# Nanobody edits against a eumetazoan FERM domain-containing protein

Target, a FERM domain-containing protein from Eumetazoa: MSERPRHFSKMTEGRRCQVHLLDDRKLDLLVQPKLMAKDLLDLVASHFNLKEKEYFGISYTDETGHFSWLQLDRRVLEHEFPKKSGPIVLYFCVRFYIESISYLKDNATIELFFLNAKSC

Starting nanobody, numbered sequentially along the chain: EVQLVESGGGLVQPGGSLRLSCAASGFTISDGAMAWFRQAPGKEREGVSGISPKLGVTYYADSVKGRFTISSDNAKNTVYLQMNSLRPEDTAVYYCARNEDIYNPFLDRSNYDYWGKGTLVTVSS

Here is the predicted structure of the unmutated complex.
Amino acid sequence: MSERPRHFSKMTEGRRCQVHLLDDRKLDLLVQPKLMAKDLLDLVASHFNLKEKEYFGISYTDETGHFSWLQLDRRVLEHEFPKKSGPIVLYFCVRFYIESISYLKDNATIELFFLNAKSC
Amino acid sequence: EVQLVESGGGLVQPGGSLRLSCAASGFTISDGAMAWFRQAPGKEREGVSGISPKLGVTYYADSVKGRFTISSDNAKNTVYLQMNSLRPEDTAVYYCARNEDIYNPFLDRSNYDYWGKGTLVTVSS
């Protein structure tokens, strides 16, 4: 009973998400239950002015400690995050590696690949 | 014609609160992103907070996190900035701005194409 107002408030409002970026910065967002993982990827890509989004994903560590990717056709908050207080911790990472950087078209993409090699 | 009209500025003591409003006309706020910027005398205009009303996503500058809250009322086509625990360094003219990209509620002023005239907030004893 004493926790219902606080619990109800968290369930009806957005969740704080902290997206770790490849340059050691963090993007703090308030995410509503309706937000699709694809929309979150688009938001992060817009932050970097990134057009070649297909090489990247957003990952998390699940309740069992296993590394997993957000499924782009699902809502962000439908993924099984650790049941901890504080923000949901997410990581923007290269998901699909290429054999040569010459396949990349945009400077923004090339820069992010280099940052990924340094931090991931 | 796109217009953004800010209101709610004024004088307030340190630790006080103000609520700013930005009434938009000539476009629907959920078709893009909206943000608050501020400019203190002698300083460059800096981002404060952004919102994507369609996506329900908000973003804050580090200097205002935990103190300021951005929100929207899509039916009234209006964006709000609730400013709590105000400090003298929050003194500035506050501007409302519009960006056509729902995925870009971030605080790079070059991405915002329409601006209001601003409302003055003064935090002083």
């Amino acid at each position: 009973m004493s926790e219902r107002p606080r619990h109800f408030s968290k369930m009806t409002e957005g969740r704080r998400c902290q997206v770790h970026l490849l340059d050691d910065r963090k993007l703090d967002l308030l995410v509503q239950p309706k937000l699709m993982a694809k929309d979150l990827l688009d938001l992060v890509a817009s932050h970097f002015n990134l057009k070649e989004k297909e090489y990247f994903g957003i990952s998390y560590t699940d309740e069992t400690g296993h590394f997993s990717w957000l499924q782009l056709d699902r809502r962000v908050l439908e993924h099984e995050f650790p049941k901890k207080s504080g923000p949901i911790v997410l990581y923007f990472c290269v998901r699909f590696y290429i054999e040569s950087i010459s396949y990349l078209k945009d400077n923004a993409t090339i820069e992010l690949f280099f940052l990924n090699a340094k931090s991931c | 014609e796109v217009q953004l009209v800010e209101s709610g500025g004024g004088l307030v003591q340190p630790g006080g609160s103000l609520r700013l409003s930005c009434a938009a006309s000539g476009f629907t706020i959920s078709d893009g992103a909206m943000a608050w910027f501020r400019q203190a005398p002698g300083k460059e205009r800096e981002g404060v907070s952004g919102i994507s009303p369609k996506l329900g996503v908000t973003y804050y500058a580090d200097s205002v996190k935990g103190r300021f809250t951005i929100s929207s009322d899509n039916a009234k086509n209006t964006v709000y900035l609730q400013m709590n625990s105000l400090r003298p360094e929050d003194t500035a003219v506050y501007y409302c701005a519009r960006n056509e990209d729902i995925y870009n509620p971030f605080l790079d002023r070059s991405n915002y194409d329409y601006w209001g005239k601003g409302t003055l907030v003064t935090v002083s004893s």

Every structure and every effect on binding described here is a computed prediction, not a measurement.

## Step 1: p.Leu55Ile

Q: What's the verdict on p.Leu55Ile in the binder's CDR2?

A: Favourable: predicted binding improves, and this becomes the baseline. Leu55 rests against the target's Leu35, Asp39 and Leu43, while Ile55 keeps Leu35 and Asp39. The binder also gains backbone hydrogen bonds, from Pro53 to the target's Lys34 and from Gly56 to its Gln32. Isoleucine is just as hydrophobic but branches nearer the backbone, which may settle CDR2 against this target loop.

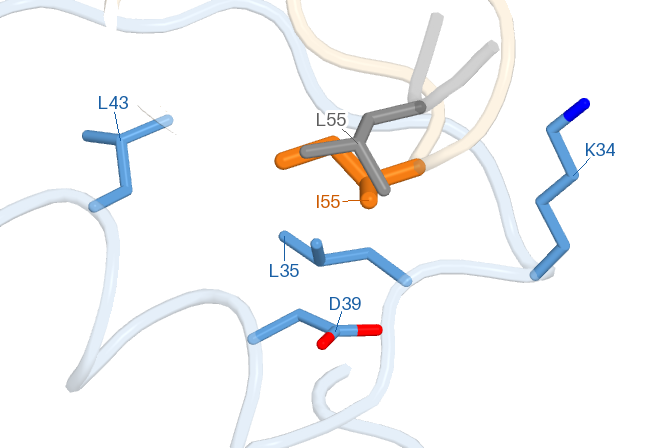
p.Leu55Ile, with the old side chain in gray, the new one in orange and the target's Lys34, Leu35, Asp39 and Leu43 in blue. These views use one predicted model apiece and draw its polar contacts as dashes; the text counts only contacts that most of the models share.

## Step 2: p.Ile55Val

Q: True or false: p.Ile55Val makes the nanobody a weaker binder.

A: True, it is predicted to be weaker, so Ile55 stays. Where isoleucine sits firmly against the target's Leu35 and Asp39, valine only grazes them, along with Lys34 and Leu43. It has the same branching but one carbon fewer, so reach seems to matter as well as shape.

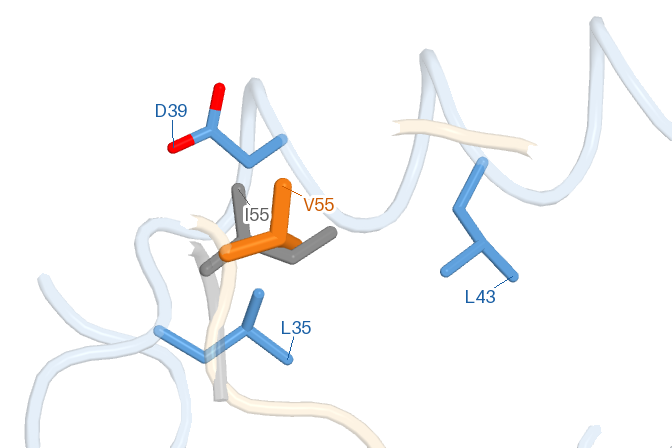
p.Ile55Val beside the target's Leu35, Asp39 and Leu43.

## Step 3: p.Tyr103Leu

Q: What's the binding verdict on p.Tyr103Leu in CDR3?

A: Unfavourable: modelled binding is far weaker, and the edit is dropped. The binder's Tyr103 lies against Asp39 and Asp42 on the target's helix and hydrogen-bonds to Asp39. With leucine, the complex cannot be modelled reliably. The edit removes both the flat ring and the hydroxyl, so this step alone cannot say which is missed.

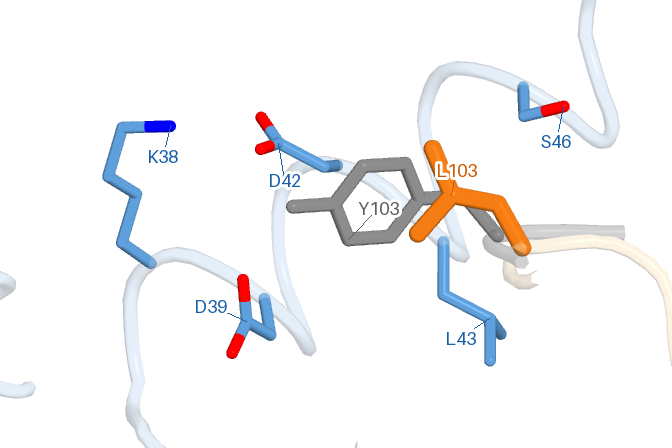
p.Tyr103Leu near the target's Asp39, Asp42 and Leu43.

## Step 4: p.Ile55Lys

Q: Should p.Ile55Lys be avoided?

A: Yes, predicted binding drops sharply, and the baseline stands. Lysine could in principle pair with the target's Asp39, but no dependable binding arrangement emerges. A flexible, charged side chain is probably a poor substitute for isoleucine against the target's Leu35, and the target's nearby Lys34 may repel it.

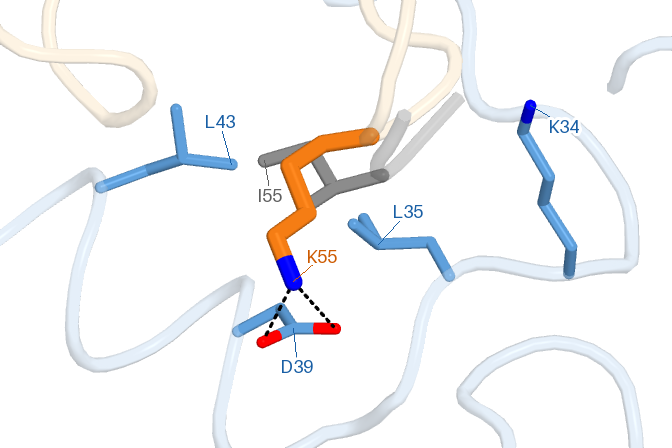
p.Ile55Lys among the target's Lys34, Leu35, Asp39 and Leu43.

## Step 5: p.Tyr103Glu

Q: What's the verdict on p.Tyr103Glu?

A: Unfavourable, with much weaker computed binding, so Tyr103 remains. The binder's placement becomes uncertain, leaving no new contacts to read. Glutamate would put a negative charge where the ring meets the target's Asp39 and Asp42, so repulsion plausibly adds to the loss of packing.

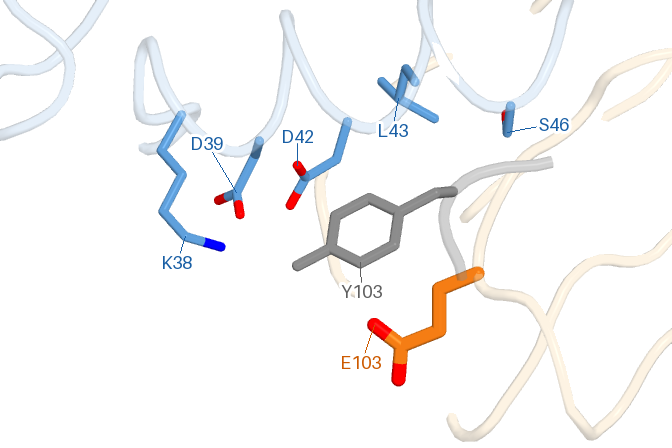
p.Tyr103Glu with the target's Asp39, Asp42 and neighbouring residues.

## Step 6: p.Tyr103Phe

Q: True or false: p.Tyr103Phe weakens the nanobody's hold on the target.

A: False; predicted binding hardly shifts, and the baseline keeps tyrosine. Phenylalanine gives up the hydrogen bond to the target's Asp39 but still lies against Asp39 and Asp42. Taken with the leucine and glutamate results, this suggests that the aromatic ring does most of the work and the hydroxyl is dispensable.

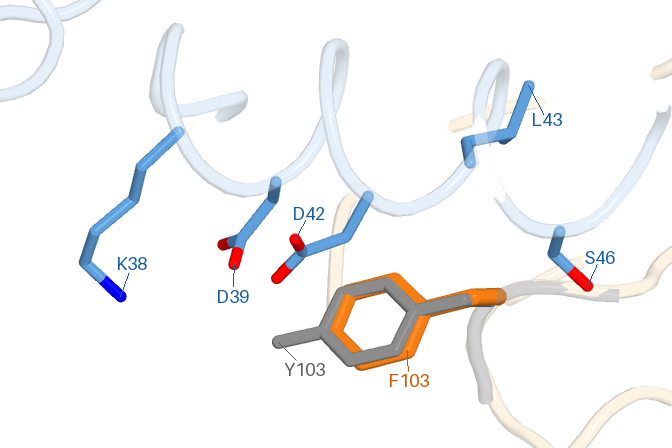
p.Tyr103Phe alongside the target's Asp39, Asp42 and Leu43.

## Step 7: p.Asn104Ser

Q: What's the binding verdict on p.Asn104Ser in CDR3?

A: Indifferent: no real change is predicted, and Asn104 is retained. Both asparagine and serine just brush the target's Ser46. Exchanging one compact polar side chain for another apparently costs little at such a light contact.

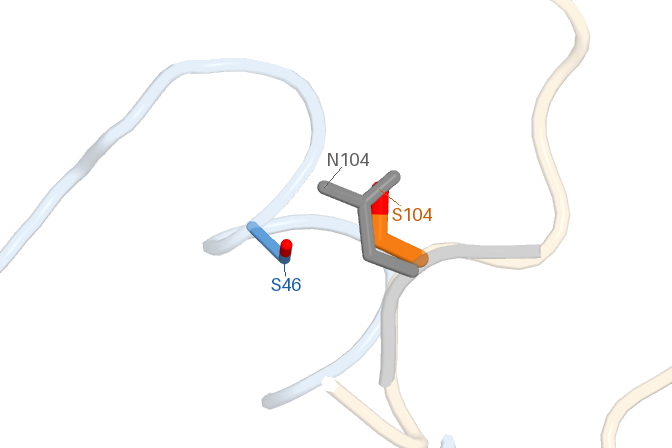
p.Asn104Ser next to the target's Ser46.

## Step 8: p.Asn104Phe

Q: Should p.Asn104Phe be avoided?

A: Yes, modelled binding falls steeply, so the edit is discarded. Asparagine's faint contact with the target's Ser46 might suggest room to fill, yet phenylalanine leaves the complex without a trustworthy structure. Since serine is tolerated, the likely trouble is a bulky ring that crowds the target's helix or distorts CDR3.

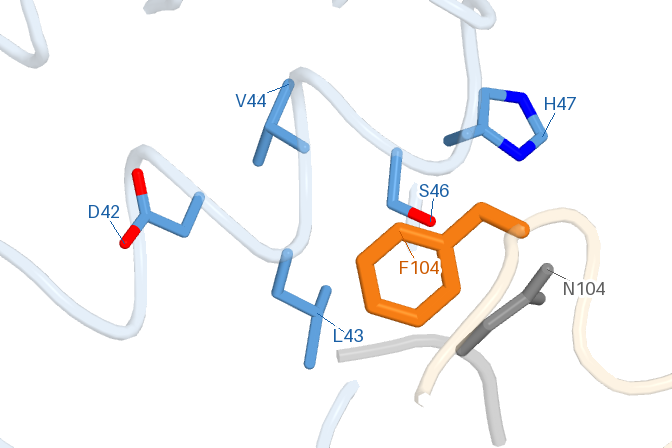
p.Asn104Phe laid onto the earlier design's pose, with the target's Asp42, Leu43, Ser46 and His47.

## Step 9: p.Ile55Asp

Q: What's the verdict on p.Ile55Asp?

A: Unfavourable: binding is expected to be far weaker, and isoleucine stays. No convincing complex is found. Aspartate would remove the hydrophobic surface facing the target's Leu35 and bring a like charge close to its Asp39. With lysine also faring badly, the position seems to suit neither charge.

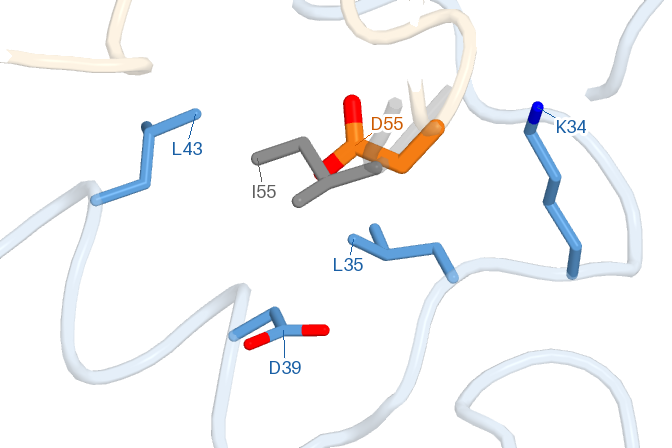
p.Ile55Asp laid onto the earlier design's pose, near the target's Lys34, Leu35, Asp39 and Leu43.

## Step 10: p.Phe106Asp

Q: True or false: p.Phe106Asp in CDR3 makes for a weaker binder.

A: True, it is predicted to be much weaker, and the baseline is unchanged. The binder's Phe106 nestles against Leu27 on the target's strand and Leu43 and His47 on its helix. With aspartate, the binder can no longer be placed with confidence. A short, charged side chain presumably cannot cover this largely hydrophobic patch, and shedding its surrounding water would be costly.

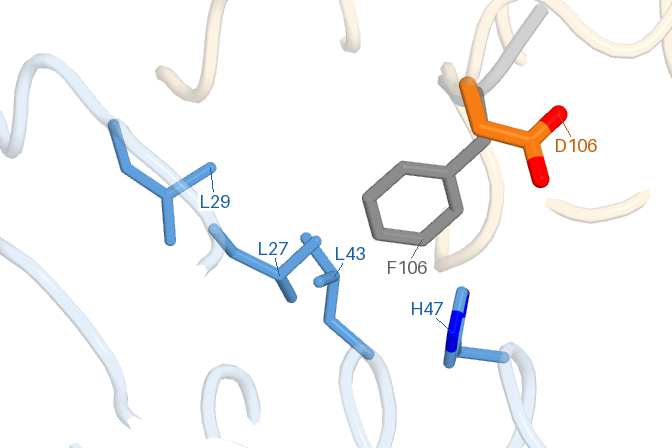
p.Phe106Asp amid the target's Leu27, Leu29, Leu43 and His47.

## Step 11: p.Ile55Ala

Q: What's the binding verdict on p.Ile55Ala?

A: Unfavourable: computed binding is far weaker, so Ile55 remains. Alanine adds no charge, yet it too yields no reliable complex. Its lone methyl group is probably too short to replace isoleucine against the target's Leu35 and Asp39. The decline from isoleucine through valine to alanine points to a need for hydrophobic bulk.

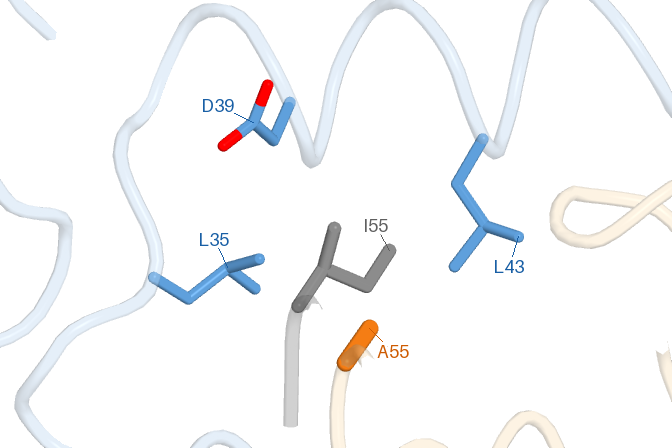
p.Ile55Ala facing the target's Leu35, Asp39 and Leu43.

## Step 12: p.Tyr59Phe

Q: Should p.Tyr59Phe in CDR2 be avoided?

A: Not necessarily; it is predicted to be neutral, though it is not carried forward. The binder's Tyr59 leans on the target's Leu29, whereas Phe59 leans on Leu27 in the same strand. Either ring finds a leucine partner, which may explain why the hydroxyl is not missed.

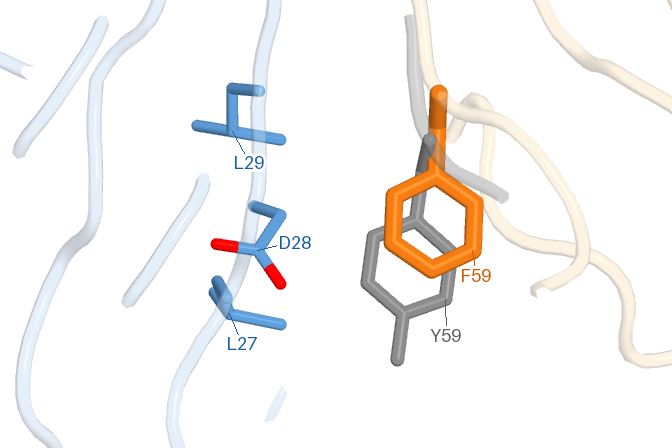
p.Tyr59Phe by the target's Leu27, Asp28 and Leu29.

## Step 13: p.Glu100Asp

Q: What's the verdict on p.Glu100Asp in CDR3?

A: Neutral. Predicted binding is essentially unchanged, and Glu100 stays. Neither side chain makes lasting contact with the target. The edit preserves the negative charge and only shortens the side chain, so there is little for the interface to notice.

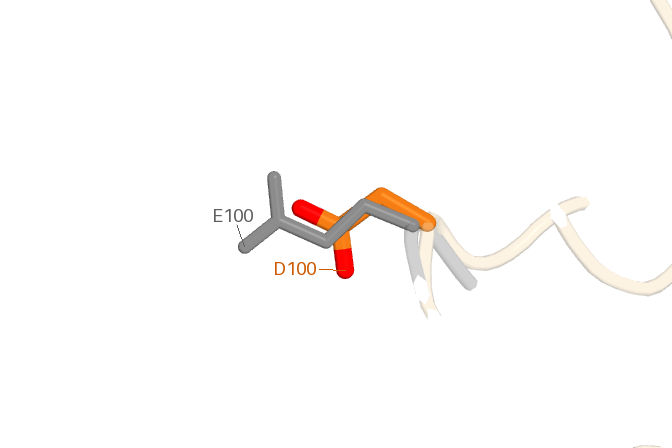
p.Glu100Asp, with no target residue close enough to be drawn.

## Step 14: p.Thr58Ser

Q: True or false: p.Thr58Ser in CDR2 weakens binding.

A: False, the nanobody is predicted to bind more strongly, and the edit joins p.Leu55Ile in the baseline. Threonine and serine make the same backbone-to-backbone hydrogen bond with Leu30 on the target's strand, so the contacts do not explain the gain. Losing a methyl group might let the backbones sit together more comfortably, but that is conjecture.

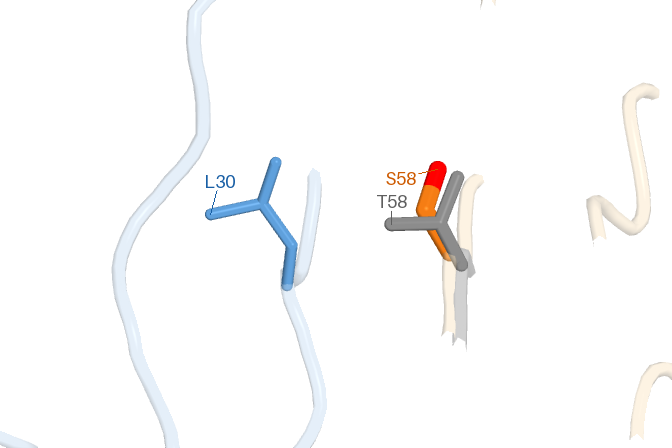
p.Thr58Ser opposite the target's Leu30.

## Step 15: p.Pro105Thr

Q: What's the binding verdict on p.Pro105Thr in CDR3?

A: Unfavourable: modelled binding is weaker than the new baseline's, so proline is kept. The binder's Pro105 presses against the target's Leu43, which threonine only skims. In the framework, the binder's Lys65 gains packing against the target's Asp28, while its Asp62 comes near that same negative charge. Proline probably offers both a nonpolar surface and a stiffer loop beside Phe106.

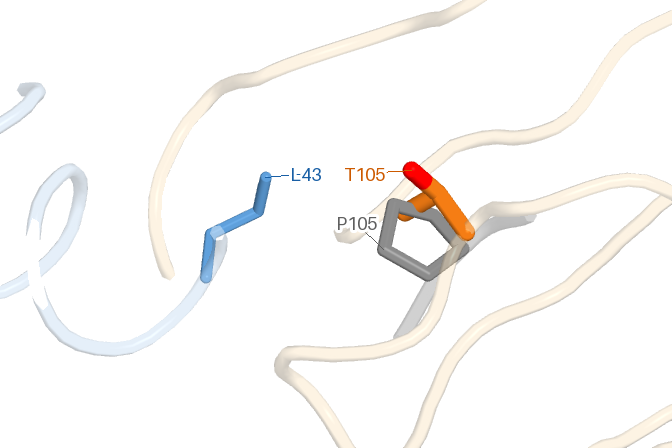
p.Pro105Thr beside the target's Leu43.

## Step 16: p.Asp101Arg

Q: Should p.Asp101Arg in CDR3 be avoided?

A: Yes, predicted binding drops, and the baseline holds. The binder's Asp101 hydrogen-bonds to the target's Ser46, while arginine forms no persistent contact. A short carboxylate is a good acceptor for a serine hydroxyl, and the long, positive arginine seems unable to take over that role.

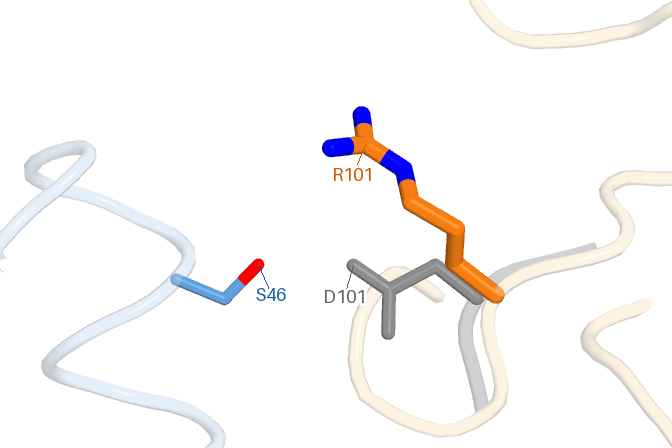
p.Asp101Arg near the target's Ser46.

## Step 17: p.Tyr103Thr

Q: What's the verdict on p.Tyr103Thr?

A: Unfavourable, with weaker predicted binding, so tyrosine stays. In this baseline, the binder's Tyr103 hydrogen-bonds to the target's Asp39 and Asp42 and lies across both of them and Leu43. Threonine retains only the packing against Asp42, which again suggests that the ring's broad surface matters. The loss is milder than with leucine or glutamate, but those were tried before p.Thr58Ser, so the comparison is indirect.

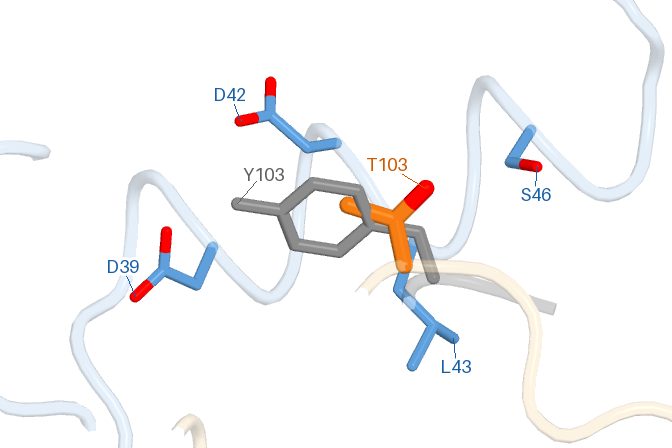
p.Tyr103Thr with the target's Asp39, Asp42, Leu43 and Ser46.

## The final design: p.Leu55Ile/p.Thr58Ser

The best design overall carries two conservative CDR2 edits. It is predicted to bind far better than the starting nanobody, although its modelled interface is only moderately confident.

Final sequence: EVQLVESGGGLVQPGGSLRLSCAASGFTISDGAMAWFRQAPGKEREGVSGISPKIGVSYYADSVKGRFTISSDNAKNTVYLQMNSLRPEDTAVYYCARNEDIYNPFLDRSNYDYWGKGTLVTVSS

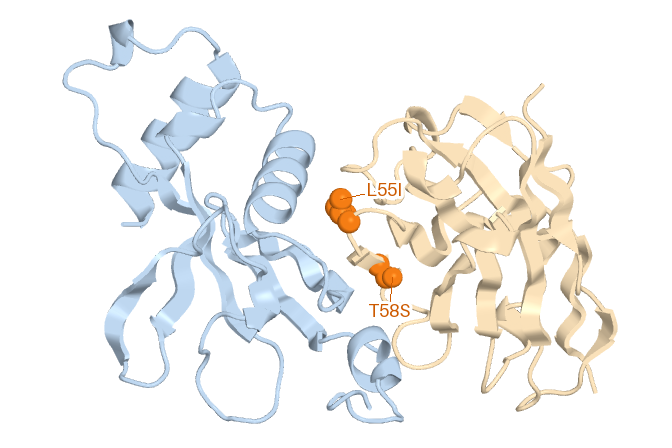
The whole final complex, with the target in pale blue, the binder in pale orange and the side chains that differ from the start as orange spheres.

## What this target wants from a binder

In CDR2, the predictions favour a sizeable hydrophobic side chain at binder position 55, against the target's Leu35 and Asp39, with isoleucine the best of those tried. Serine is preferred to threonine at 58, and either tyrosine or phenylalanine serves at 59. Backbone hydrogen bonds from the binder's Pro53, Gly56 and Ser58 reach the target's Lys34, Gln32 and Leu30, respectively.

In CDR3, they favour an aromatic ring at 103 over the target's Asp39 and Asp42, proline at 105 against Leu43, and phenylalanine at 106 against Leu27 and Leu43. Aspartate at 101 suits the target's Ser46, and a compact polar residue suits 104. Positions 101, 105 and 106 were each compared with only one alternative.

Other modelled contacts were never tested by an edit: the binder's Val57 meets the target's Leu29 and Leu43, its Tyr60 meets Leu30, and its Lys65 forms a salt bridge with Asp28.

The predictions argue against shrinking or charging position 55, removing the ring at 103 and adding a bulky ring at 104. They also disfavour arginine at 101, threonine at 105 and aspartate at 106.